Researcher: The target is a DUF4258 domain-containing protein from Actinomycetes, possibly just one domain of it: MRIHLGLVTATPSVERKLRSKHRGLTLADVRAAIQWPAVCASAWDDHPEYGRRLMAIGNDGRGEIVCYLTPIPYWDEDADTWALRTAWRL

The starting binder is a nanobody, numbered sequentially along its chain: QVQLQESGGGLVQAGGSLRLSCAASGSTIPPSLMGWYRQAPGKQRELLASILISGNALYADSVKDRFTISRDNAKNTVYLQINSLKPEDTAVYYCNSLFIEGYETLYVYWGQGTQVTVSS

In silico complex, binder last:
Amino acid sequence: MRIHLGLVTATPSVERKLRSKHRGLTLADVRAAIQWPAVCASAWDDHPEYGRRLMAIGNDGRGEIVCYLTPIPYWDEDADTWALRTAWRL
Amino acid sequence: QVQLQESGGGLVQAGGSLRLSCAASGSTIPPSLMGWYRQAPGKQRELLASILISGNALYADSVKDRFTISRDNAKNTVYLQINSLKPEDTAVYYCNSLFIEGYETLYVYWGQGTQVTVSS
């Protein structure tokens, strides 16, 4: 199975959190770092509370962004569309 | 308390190689992410490579053909193999480790750095 971050989406709640608590980070910044055709690295992570999620790291031209995503639908590890859960600019 | 210690720096002639190591102590779990950075005098610190717990890595374009990052999760240690060194690679090299708690908290730890000097 190959990870393809074709479309990264975010709820308004996640976008507000990034803006207010994560130094003004935007969905556009995250997309520039990890959404196809950007080059990123990723790995699956199994969390006891949050379940299976994808960790990704990329660079938007201004620095590194690390994030967690879940596929849409959540059981489809071949998904083209992914929900952003959180992100940080390093 | 997590502490990072870099090693493996030194003086090397152009065209040479070095292997840098960075051991994270004070944690029983491996870091979510480890990375190597460098800072030359008068310049901003730049990312060279980052490596996920899986071993998957991201490289800066400027070094991707010469540098290789790897990690040993059992030792909480990250390595950077730096080949075909040039005088412009002269810098202090830093490692970092990231620990992430849920979706809310990112903990970032930095080492003190190791000097790499490349003579022509």

Where does it sit?

Modeller: Across the target's strands. CDR1 and CDR2 lie near target M55 and I57, while CDR3 reaches target Y50, R53, Y68, W88 and L90. The structures and binding effects, however plausible, are all computed rather than measured. Each mutant is compared with the parent sequence, meaning the best design so far.

Researcher: Binder I100, in CDR3, packs against target Y68 and W88. What does I100->Y do to the strength of the complex?

Modeller: It is predicted to strengthen it greatly, and this mutant becomes the parent sequence. The tyrosine keeps both contacts and adds a hydrogen bond to target Y68. A ring with a polar tip probably suits these aromatic neighbours, though contacts also shift elsewhere, including in CDR2.

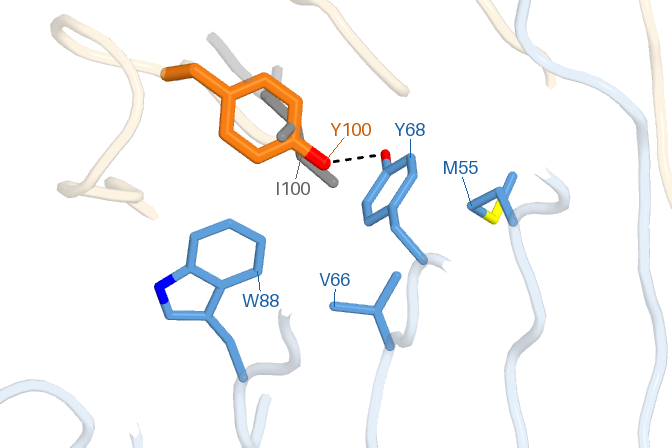
I100->Y beside target M55, V66, Y68 and W88, with the old side chain gray, the new one orange and target residues blue. These views use one predicted model apiece and draw its polar contacts as dashes; the text goes by what most predictions agree on, which may be fewer bonds.

Researcher: Binder L106, also in CDR3, rests on target W88. True or false: with L106->D, the binder no longer binds as well as the parent sequence.

Modeller: True, it is predicted to bind far less well. The aspartate finds no lasting partner, and binder Y100 loses its hydrogen bond to target Y68. A short, charged side chain is probably a poor cover for tryptophan.

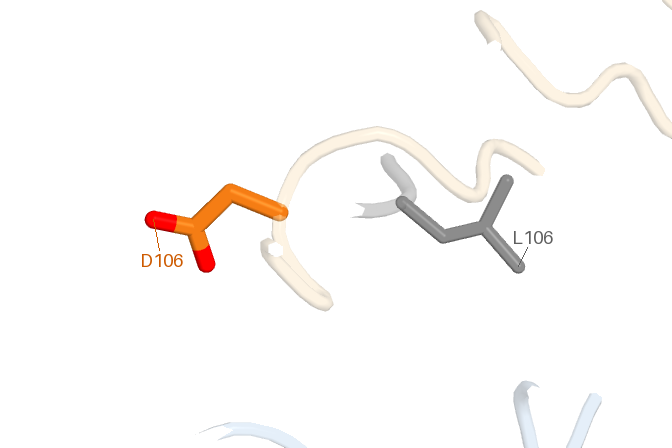
L106->D, with the old binder laid onto the new pose and no target residue near enough to draw.

Researcher: In CDR2, L52 touches target D45 and M55. How would binding shift if the binder took on L52->R?

Modeller: It would likely weaken sharply. The arginine forms a salt bridge with target D45 but leaves M55, and binder N56 and L58 lose contacts too. The charge pair apparently cannot repay the disturbed packing.

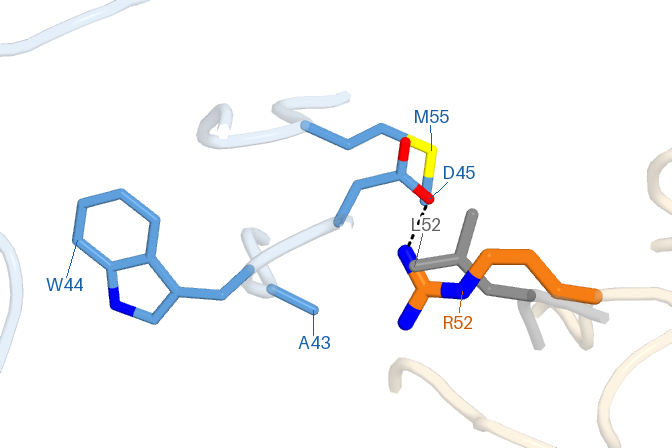
L52->R with target A43, W44, D45 and M55.

Researcher: Binder L98, in CDR3, packs against target L90. Can the L98->R mutant out-bind the parent sequence?

Modeller: No, it is predicted to fall far short. No reliable pose emerges, so there are no new contacts to interpret. Putting a charge into a leucine-to-leucine contact is a plausible cause.

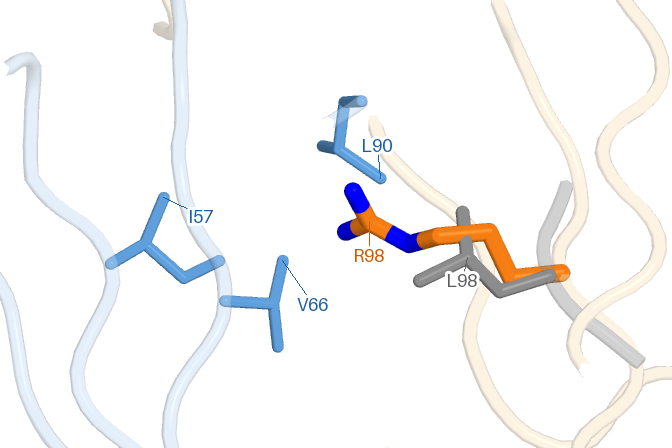
L98->R with target I57, V66 and L90.

Researcher: Binder T105, in CDR3, has no consistent contact with the target. Any binding penalty from T105->I?

Modeller: None; the prediction is a bonus, so this is the new parent sequence, carrying Y100 and I105. The isoleucine takes over from binder L106 in packing against target W88. Binder Y100 also gains target M55, and binder G102 makes a backbone hydrogen bond to target R53. A nonpolar side chain here may seat the whole loop better.

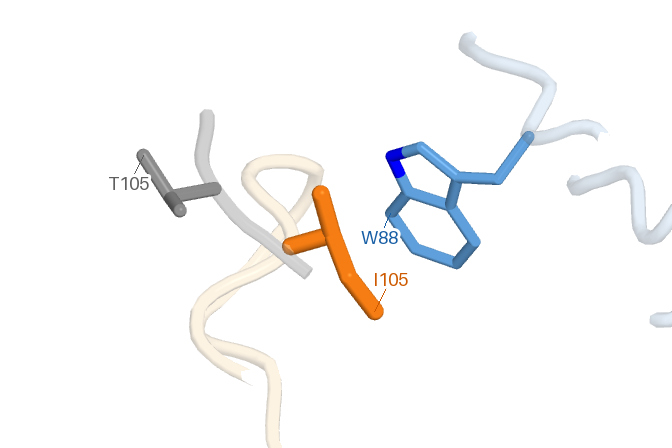
T105->I with target W88.

Researcher: In this parent sequence, binder L52 still touches target D45 and M55. What does L52->R do to the complex now?

Modeller: It is again predicted to weaken it greatly. Arginine pairs with target D45 and hydrogen-bonds to the backbone of target W44, but both it and binder Y100 lose target M55. Both backgrounds suggest that nonpolar contact with that methionine is worth more than the added polar bonds.

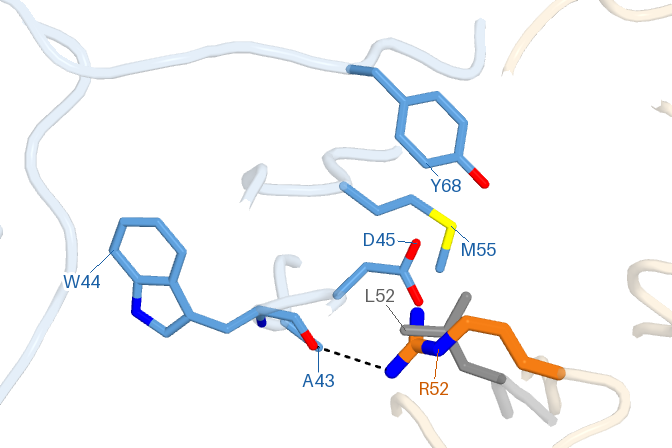
L52->R with target A43, W44, D45, M55 and Y68.

Researcher: Binder Y103, in CDR3, lies against target Y50, R53, Y68, R85 and T86, with a backbone hydrogen bond to T86. True or false: Y103->F binds less well than the parent sequence.

Modeller: True, according to the prediction. Phenylalanine keeps all those contacts, so they do not explain the loss. The hydroxyl is the only chemical difference and may suit the partly polar surroundings.

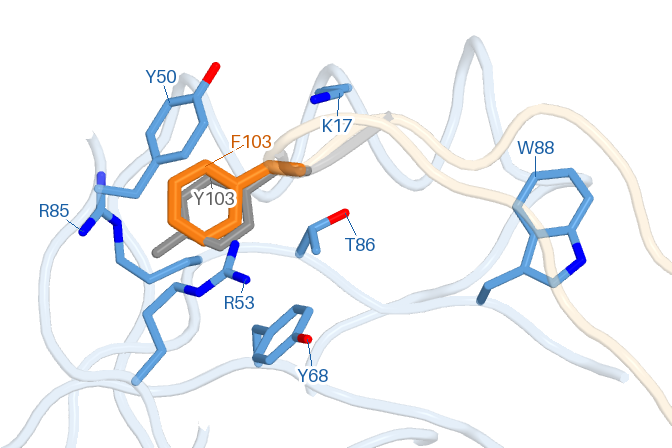
Y103->F with target K17, Y50, R53, Y68, R85, T86 and W88.

Researcher: Binder N56, in CDR2, hydrogen-bonds to the backbone of target W44. How would binding shift with N56->S?

Modeller: It would probably not shift, and the parent sequence keeps N56. Serine makes the same bond, so either small polar side chain seems adequate.

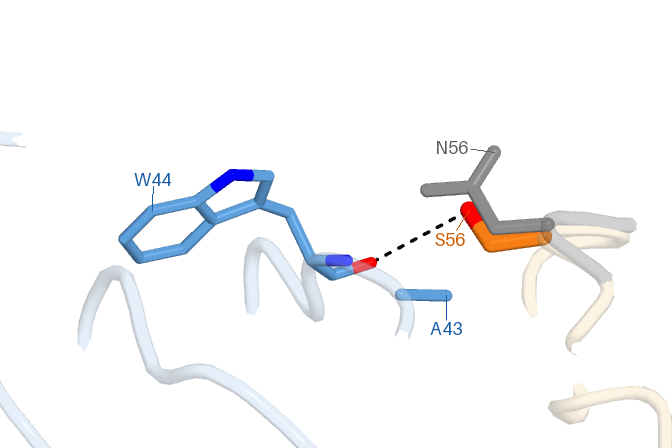
N56->S with target A43 and W44.

Researcher: Back to binder Y103, in its pocket between target Y50 and T86. Can the Y103->V mutant out-bind the parent sequence?

Modeller: No, it falls short in the prediction. Valine only grazes target Y50 and W88, and the backbone bonds to target T86 and R53 disappear. It is probably too short to fill the pocket and steady the loop.

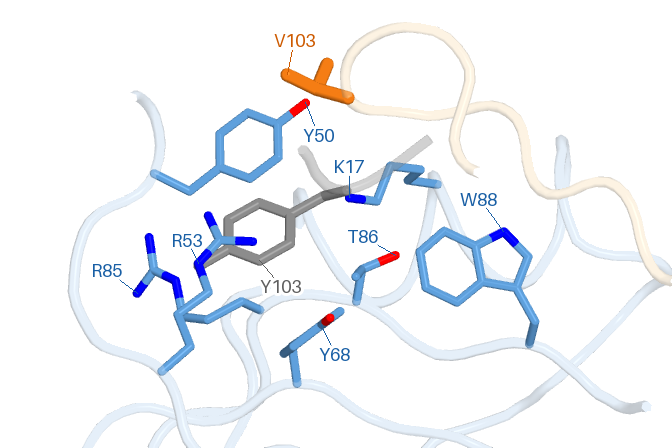
Y103->V with target K17, Y50, R53, Y68, R85, T86 and W88.

Researcher: Binder L33, in CDR1, packs against target M55. Any binding penalty from L33->Y?

Modeller: Yes, a large predicted penalty. Tyrosine keeps target M55 and adds I57, so the contacts alone do not account for it. The ring may be too bulky, or its hydroxyl poorly placed on this nonpolar patch.

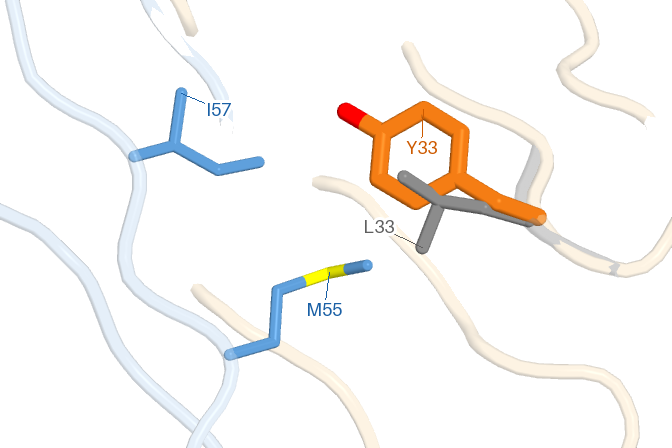
L33->Y with target M55 and I57.

Researcher: Binder S50, in CDR2, just brushes target I57. What does S50->A do to the strength of the complex?

Modeller: Nothing notable is predicted, so S50 stays. Alanine brushes the same residue, suggesting that the serine hydroxyl contributes little.

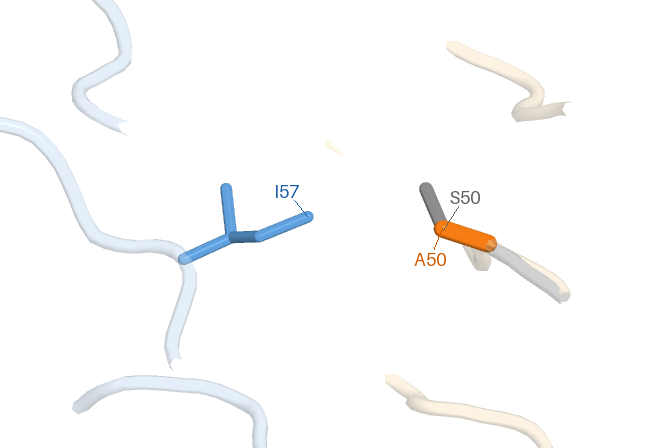
S50->A with target I57.

Researcher: Binder I105 sits against target W88. True or false: with I105->F, the binder no longer binds as well as the parent sequence.

Modeller: False; it is expected to bind about as well, and I105 stays. Phenylalanine makes only glancing contact with target W88. Binder Y103 gains hydrogen bonds to target H22 and R53, and binder E104 a salt bridge to target K21, while other contacts are lost. The gains and losses may simply cancel.

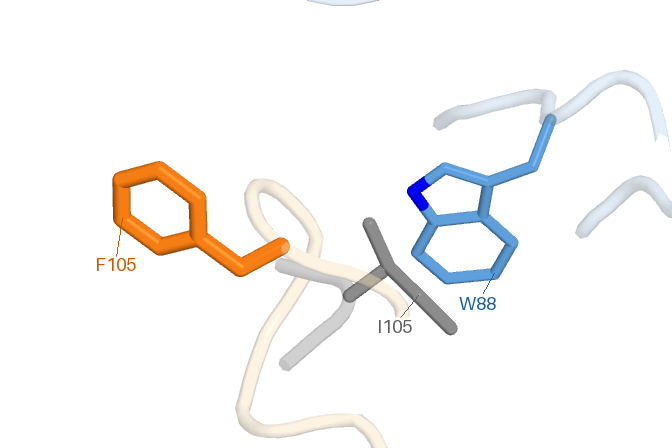
I105->F with target W88.

Researcher: Binder L58, in CDR2, spans target A41, S42, A43, M55 and I57. How would binding shift with L58->V?

Modeller: It would likely weaken. Valine keeps the rest but no longer reaches target I57, and CDR3 contacts rearrange, with binder I105 leaving target W88. Leucine's extra length appears useful for bridging these strands.

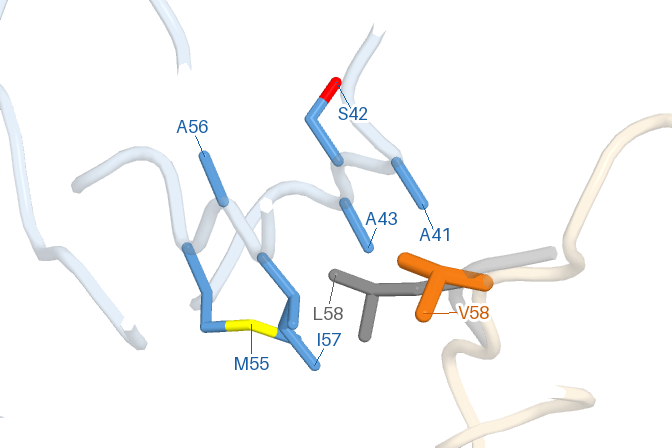
L58->V with target A41, S42, A43, M55, A56 and I57.

Researcher: Binder Y103 has target R53 and R85 among its pocket neighbours. Can the polar replacement Y103->N out-bind the parent sequence?

Modeller: No, it is predicted to fall short. Asparagine hydrogen-bonds to target R53 and keeps its contacts with T86, but gives up packing against target Y50, R53, Y68 and R85. Polarity seemingly cannot substitute for the ring.

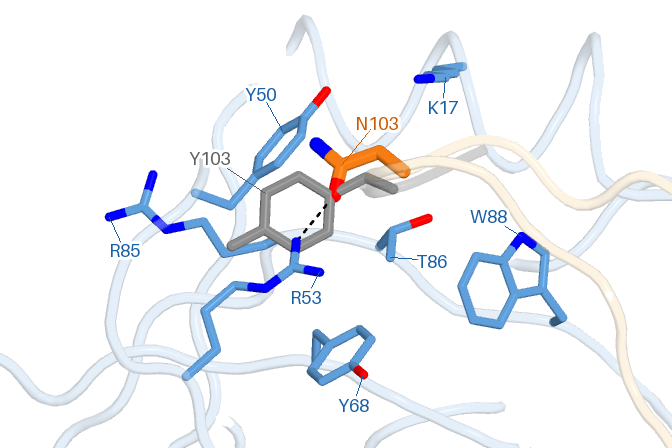
Y103->N with target K17, Y50, R53, Y68, R85, T86 and W88.

Researcher: That same binder tyrosine also meets the rings of target Y50 and Y68. Any binding penalty from Y103->R?

Modeller: Yes, a penalty is predicted. Arginine retains only target Y50, and binder E104 loses its salt bridge to target K17. Repulsion from target R53 and R85 may contribute. Taken together, the replacements here suggest that the pocket prefers both a ring and a hydroxyl.

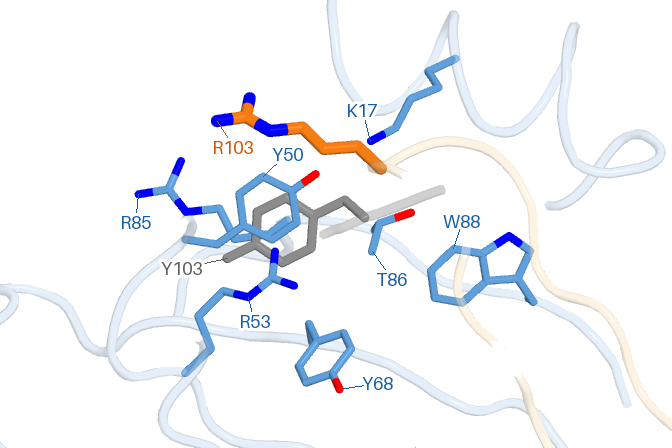
Y103->R with target K17, Y50, R53, Y68, R85, T86 and W88.

Researcher: Binder G102, in CDR3, hydrogen-bonds through its backbone to target R53. What does G102->F do to the complex?

Modeller: It weakens it in the prediction. Phenylalanine leans on target Y50, but the bond to R53 goes, and binder Y103 loses its hold on target T86. The added side chain may push the loop out of position.

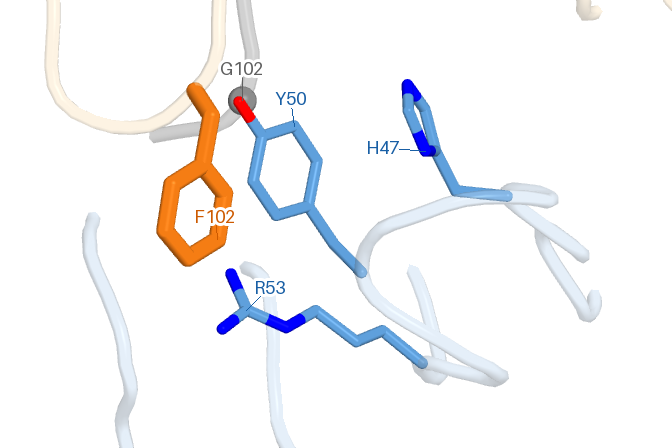
G102->F with target H47, Y50 and R53.

Researcher: Take a smaller replacement for that binder glycine, with its backbone bond to target R53. True or false: G102->S binds less well than the parent sequence.

Modeller: True, binding is predicted to drop. Serine scarcely reaches target Y50, and the backbone bonds to target R53 and T86 are again lost, although binder Y103 finds target D45 and H47. Since small and large side chains both cost binding in the models, the loop probably relies on glycine's backbone freedom.

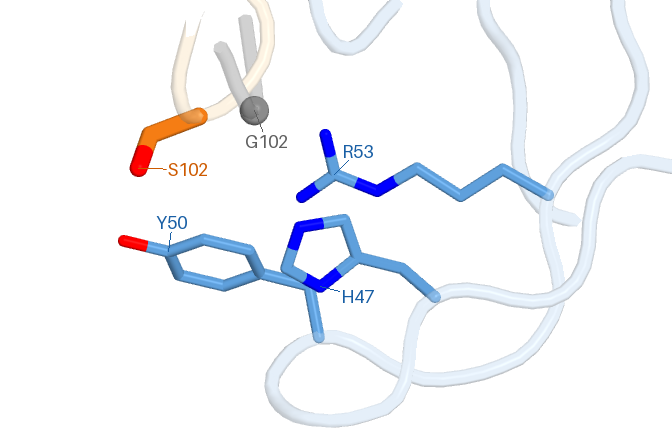
G102->S with target H47, Y50 and R53.

Researcher: Which design comes out best overall?

Modeller: The one carrying I100->Y and T105->I. It is predicted to bind far better than the start, with a confidently modelled interface: QVQLQESGGGLVQAGGSLRLSCAASGSTIPPSLMGWYRQAPGKQRELLASILISGNALYADSVKDRFTISRDNAKNTVYLQINSLKPEDTAVYYCNSLFYEGYEILYVYWGQGTQVTVSS

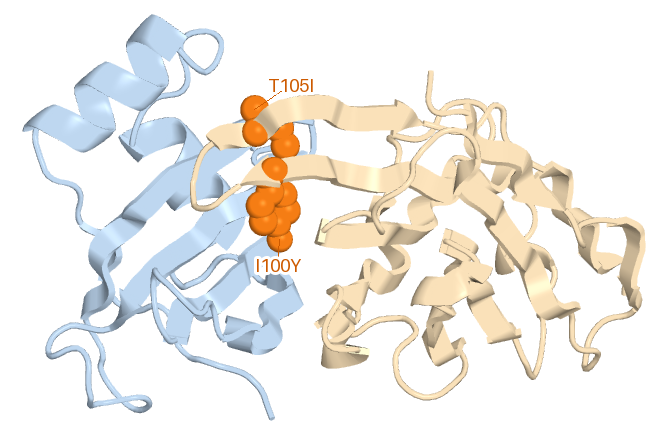
The whole final complex, with the target pale blue, the binder pale orange and the side chains that differ from the start as orange spheres.

Researcher: What does this target want from a binder?

Modeller: The predictions favor nonpolar cover for its strands, with well-placed tyrosines. In CDR3, that means Y100 against target M55, Y68 and W88, and Y103 in the pocket around target Y50, R53 and R85, with glycine at binder 102. Isoleucine or phenylalanine serves at binder 105, near target W88.

They also favor leucine at binder 33, 52 and 58, around target M55, and at binder 98, against target L90. Binder 56 accepts asparagine or serine, and binder 50 serine or alanine. Framework contacts, including salt bridges to target R2 and E64, complete the modelled interface but are not probed by these mutants.

The predictions argue against charges at binder 52, 98, 103 and 106, even where a salt bridge forms, and against tyrosine at 33, shortening 58, adding a side chain at 102, or stripping 103 of its ring or hydroxyl.